# Side-chain replacements in a minibinder against a Costars domain-containing protein

The target was a Costars domain-containing protein from Rhabditida, possibly a single domain of it.

Target sequence: MTIVSPMWIPKIAPCFPKHIEREMVQVCEVIVEYGRVSKRTGQVAIQFGELFRVYQFISDKVVGMLLRARKHKMVDFEGEMLFQRRDEEVVITLLWTPEQIAAALAK

Starting binder sequence: GREEEMRRLLRIIEFNIRRIRRLRRKIRRAERGSSRRARAYAILYERALRQAIRILFRAIRAFRALAAQQ

Here is the predicted structure of the unmutated complex.
Amino acid sequence: MTIVSPMWIPKIAPCFPKHIEREMVQVCEVIVEYGRVSKRTGQVAIQFGELFRVYQFISDKVVGMLLRARKHKMVDFEGEMLFQRRDEEVVITLLWTPEQIAAALAK
Amino acid sequence: GREEEMRRLLRIIEFNIRRIRRLRRKIRRAERGSSRRARAYAILYERALRQAIRILFRAIRAFRALAAQQ
Repeated sequence: MTIVSPMWIPKIAPCFPKHIEREMVQVCEVIVEYGRVSKRTGQVAIQFGELFRVYQFISDKVVGMLLRARKHKMVDFEGEMLFQRRDEEVVITLLWTPEQIAAALAK
Repeated sequence: GREEEMRRLLRIIEFNIRRIRRLRRKIRRAERGSSRRARAYAILYERALRQAIRILFRAIRAFRALAAQQ
């Protein structure tokens, strides 16, 4: 009989790597700023093309941060990769609520 | 080159000036609400505002540094 540990998922804020956490949260913050709330799901979403166009005035490497944010279940979108002209209409959906993002930053 | 980078910096400056103005309006609107959602948006917009201000001043500083080169 093995020792049974509690089924516990650590809170996101303590588990984030410092540099990656800041940049992933920044991507989420920009999605909240420029995105629109879906009346059907209540989630914030934005087309990749729109996000890419505004992000060039904010920071570098938005595609890399989107891929990392999806890996950490902060956003979702179709496709293995995002290419500027090919994927303009791909919808980036924020999986975190504004409340969750704000709470993580208050840590 | 130097001149192309200076033009890029001017676009960043212009964009973030407009962004700052828009964010201030969004913050005022969010602060009229008392809901949990409204408070969350206010927090996030205020962070975005601080970021936009940092970007703006960094871009101005970089532009001035390039403009001072011979």

All structures and outcomes here came from computed predictions of the interface, and none was measured.

1. Once R19K+R47Q was made, the predicted interaction with the target was severely undermined. On binder helix 1, K19 kept the arginine's salt bridge to target E33 but lost its contact with target I58. On helix 2, Q47 gave up a salt bridge to target E29 and only grazed target L105. Binder N16 and R22 also lost polar contacts, and either replacement could have been responsible. The starting design remained the current lead.

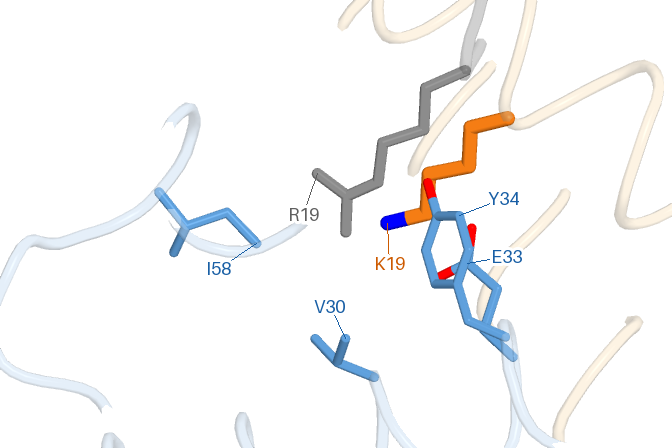
R19K beside target V30, E33, Y34 and I58, with the old side chain in gray, the new one in orange and target residues in blue. Here and below, any dashes link polar atoms that lie close in one sampled model; the text goes by what most predictions agree on, which may be fewer bonds.

2. Benchmarked against the current lead, the R36N+Y45N+R47F+Q51L mutant ranked far lower for predicted binding. Binder R47 had paired with target E29, and binder Q51 had hydrogen-bonded to target Q26, interactions that phenylalanine and leucine side chains cannot make. The mutant could not be placed reliably on the target, however, so the cause stayed uncertain.

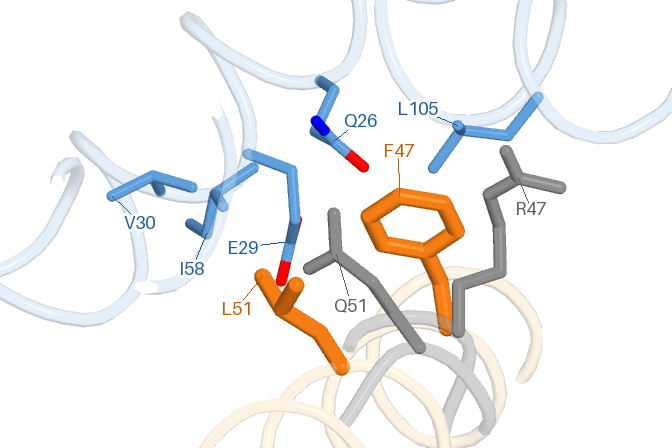
R47F+Q51L with target Q26, E29, V30, I58 and L105.

3. With the binder carrying F15V, its affinity was predicted to hold roughly steady. The ring had rested against target V54 and F57, whereas valine found no lasting partner. Binder Y41 gained contacts with target V37, G42 and V44, which may have offset the loss.

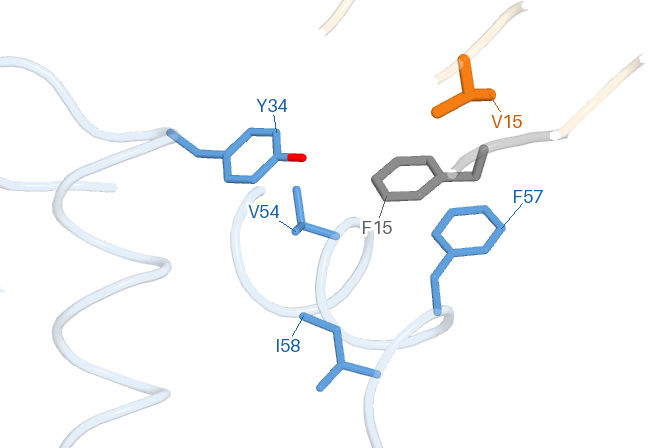
F15V with target Y34, V54, F57 and I58.

4. When N16I was applied, modelled binding went down sharply. The asparagine had hydrogen-bonded to the backbone of target F57, and isoleucine, with no polar group on its side chain, made no stable contact. Nearby, binder F15 and R19 came away from target V54 and I58, respectively. Since the same hydrogen bond had vanished harmlessly with F15V, a poor fit of the branched side chain probably contributed.

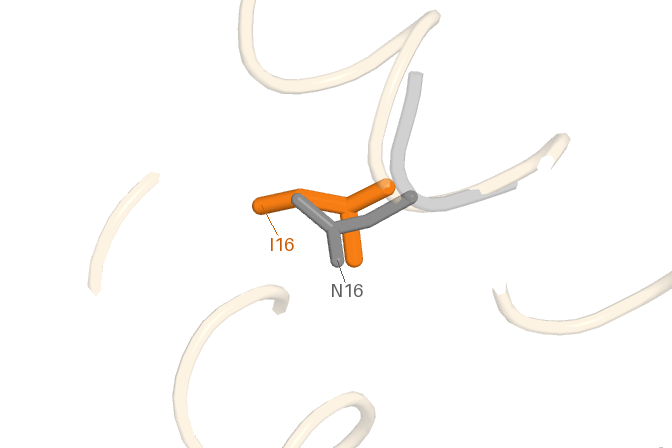
N16I, with the old binder laid onto the new pose and no target residue near enough to draw.

5. Once K26D+R36Y was made, the computed interaction was weakened. Binder Y36 lay against target E99, which the arginine had only brushed, while D26 lost the lysine's glancing contact with target E33. Placing a carboxylate near that acidic residue may have been unfavorable, though neither replacement was tried alone.

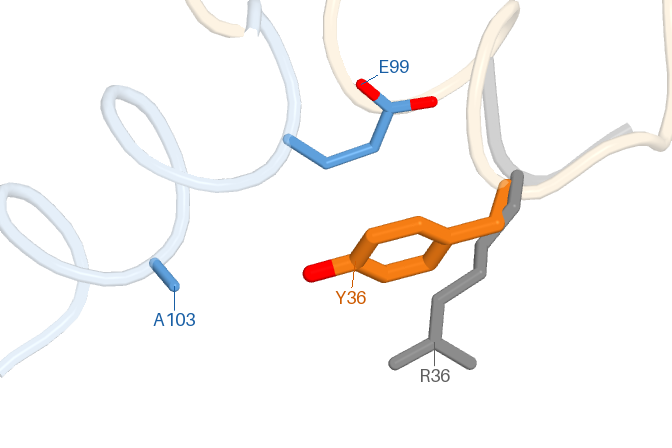
R36Y with target E99 and A103.

6. Compared with the current lead, the F15A mutant ranked about equally for predicted binding. Like valine, alanine abandoned target V54 and F57, and binder Y41 again found extra contacts. The aromatic ring at position 15 thus seemed dispensable in this background, despite its place in the interface.

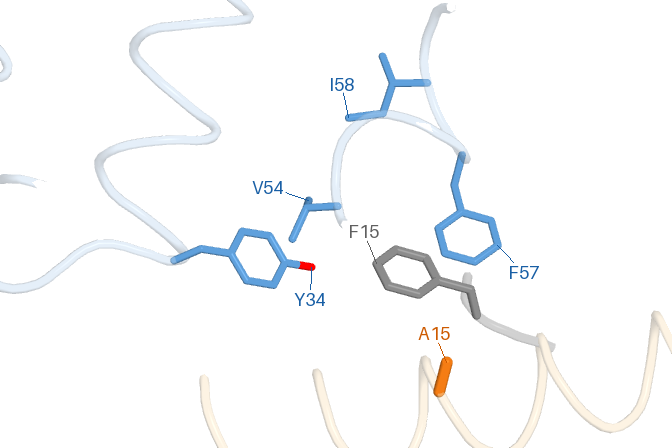
F15A with target Y34, V54, F57 and I58.

7. With R37S in the binder, its predicted affinity rose, and this mutant became the current lead. The arginine, on helix 2, had leaned on target P98 and formed a salt bridge with target E99. Serine scarcely reached E99, although binder R36 now settled against it. These contacts did not readily explain the gain, but they showed that a modelled salt bridge need not be worth keeping.

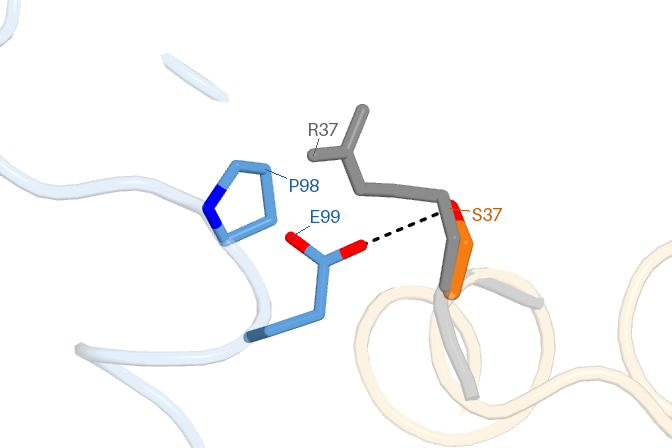
R37S with target P98 and E99.

8. When L44F was applied, predicted binding fell steeply. The leucine had occupied a hydrophobic patch formed by target V32, P98, I101 and A102. Phenylalanine kept those neighbors and added target L105, but binder I43 lost touch with target A102. The ring was plausibly too bulky to let helix 2 seat properly.

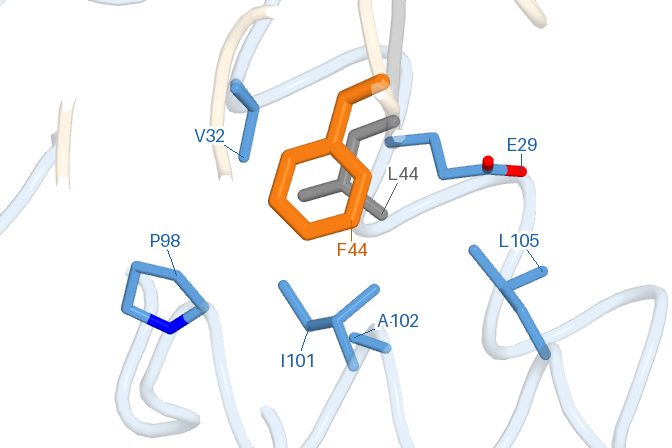
L44F with target E29, V32, P98, I101, A102 and L105.

9. Once R8F+L44I was made, the modelled interaction was strengthened, and both replacements passed into the current lead. Binder R8 had lacked a steady partner, whereas F8 met the aromatic target residue F57. Binder I44 retained the leucine's hydrophobic neighbors and also reached target E29, changing shape without adding bulk. Either could have supplied the gain, which came even though binder R47 lost its salt bridge to target E29 and sat near the like charge of target R22.

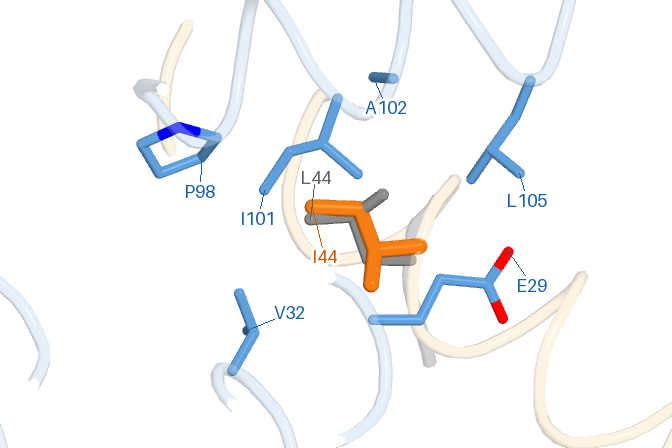
L44I with target E29, V32, P98, I101, A102 and L105.

10. Set against the current lead, the F8N+F15L mutant ranked lower for predicted binding. Binder N8 no longer held target F57. Binder F15 had by now spread across target Y34, V54, F57 and I58, and leucine retained only F57. The earlier tolerance of smaller residues at position 15 pointed toward the loss of F8 as the cause, but the background had changed and the effects were not separated.

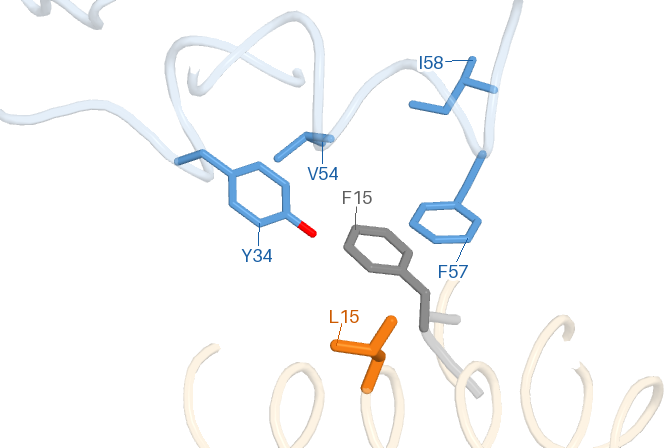
F15L with target Y34, V54, F57 and I58.

11. With the binder carrying G1S+S37L+R47N+A48L, its affinity was predicted to rise, and the whole set entered the current lead. Binder L37 rested on target P98, and L48 lay against target E29 and E33, which alanine had hardly reached. Binder N47 hydrogen-bonded to target E29, stayed against target L105 and removed the positive charge near target R22. Position 1 remained out of contact. Fuller packing and less repulsion along helix 2 offered a reasonable explanation, though no single replacement could be credited.

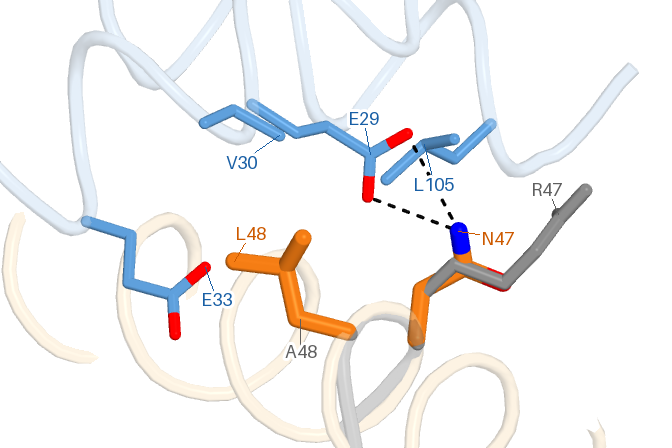
R47N+A48L with target E29, V30, E33 and L105, the old binder laid onto the new pose.

12. When R11E+I12L was applied, computed binding stayed essentially flat, and the current lead was retained. Binder position 11 still touched target F57 after the charge reversal, suggesting that the contact depended little on charge. Binder L12 also kept F57, but lost the isoleucine's contact with target W8.

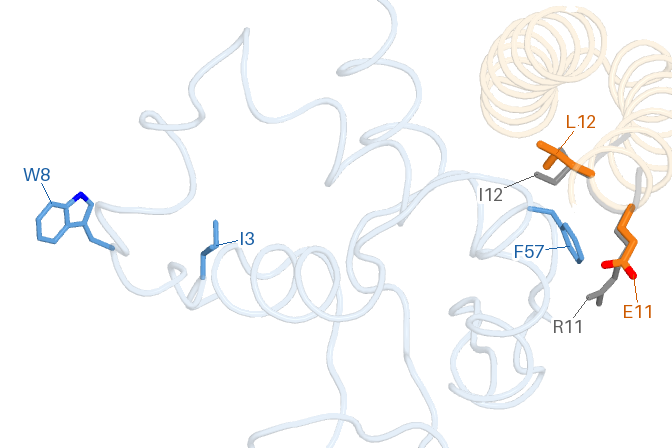
R11E+I12L with target I3, W8 and F57.

13. Once R58Q was made, the predicted interaction was preserved much as in the current lead. The arginine, toward the far end of helix 2, had lain against target W8, while glutamine made no persistent contact. That contact apparently contributed little, and the replacement was not kept.

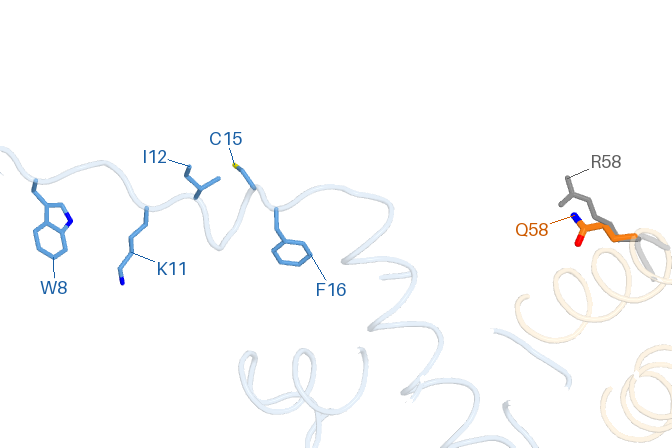
R58Q with target W8, K11, I12, C15 and F16.

14. Benchmarked against the current lead, the R36H+Y41E+R54Q+R58M mutant ranked about level for predicted binding and was not carried forward. Binder E41 lost the tyrosine's packing against target V32 and P98, while M58 exchanged target W8 for target I12, P14 and C15. Binder H36 and Q54 only skimmed the surface. Gains and losses may have cancelled, or each may have been small.

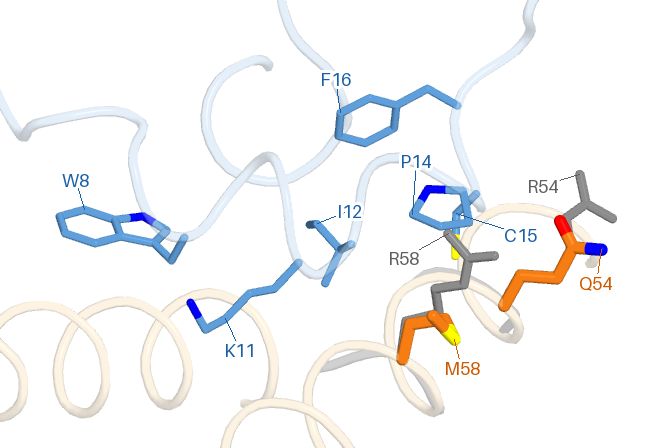
R54Q+R58M with target W8, K11, I12, P14, C15 and F16.

15. With R19K alone added to the current lead, predicted affinity fell. As in mutant 1, lysine preserved the salt bridge to target E33 but missed target I58. Binder F8 and I12 also parted from target F57, and binder F15 from target I58. Positive charge was evidently not enough, and arginine's longer reach and flat guanidinium group may have helped seat this stretch of helix 1.

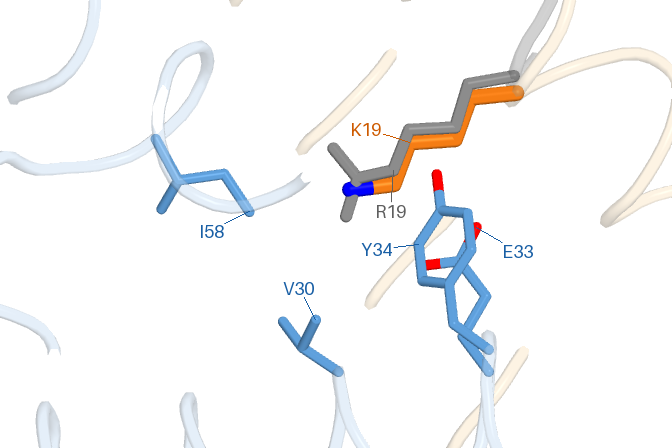
R19K with target V30, E33, Y34 and I58.

16. When R11M was applied, modelled binding stayed about the same, leaving the current lead unchanged. Methionine lay against target F57 just as arginine and glutamate had. The aliphatic portion common to these side chains probably sufficed for that contact.

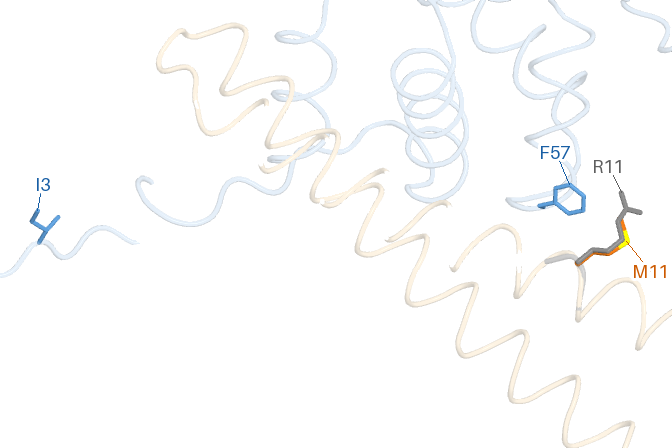
R11M with target I3 and F57.

17. Once R11Y+R22V+Y45D+A59Q was made, the predicted interaction was undermined. Binder V22 lost the arginine's salt bridge to target E33, along with its hydrogen bond and packing with target Y34. Binder D45 and Q59 let go of target V32 and W8, respectively, and Y11 only grazed target F57. Every replacement reduced contact, so the decline could not be assigned to R22V alone.

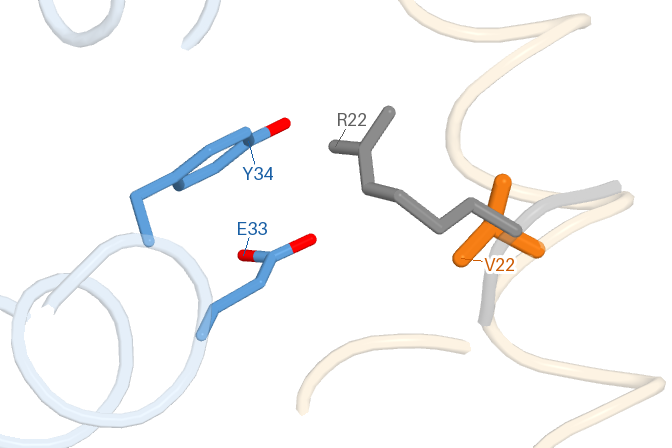
R22V with target E33 and Y34.

The best design overall was mutant 11, which differed from the start by G1S+R8F+R37L+L44I+R47N+A48L. It ranked far above the starting design for predicted binding, and its interface was modelled with confidence.

Final binder sequence: SREEEMRFLLRIIEFNIRRIRRLRRKIRRAERGSSRLARAYAIIYENLLRQAIRILFRAIRAFRALAAQQ

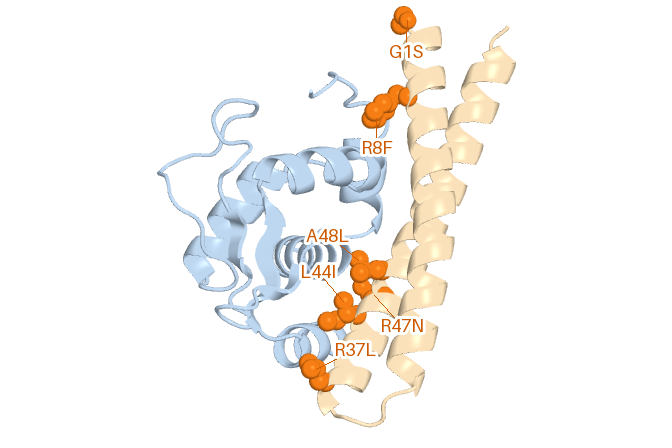
The whole final complex, with the target in pale blue, the binder in pale orange and side chains that differ from the start as orange spheres.

On binder helix 1, the predictions favored nonpolar packing around target F57, supplied by F8, I12 and F15, next to specific polar side chains. The clearest preferences were for asparagine at 16, bonded to the backbone of target F57, and arginine at 19, spanning target E33 and I58. Binder R22 engaged target E33 and Y34, although its contribution was never isolated.

On binder helix 2, they favored a medium-sized aliphatic residue at 44 against target V32, P98 and I101. Leucines at 37 and 48 and a neutral hydrogen-bonding residue at 47 did well as a group, while Q51 maintained a hydrogen bond to target Q26. Binder positions 11 and 58 tolerated change, as did 15 in the starting background.

The predictions argued most directly against phenylalanine at binder position 44, isoleucine at 16, lysine at 19 and a return to arginine at 37. More tentatively, since the evidence came from combined replacements, they disfavored aspartate at 26 or 45, near target E33, and removing the rings at 8 and 15 together.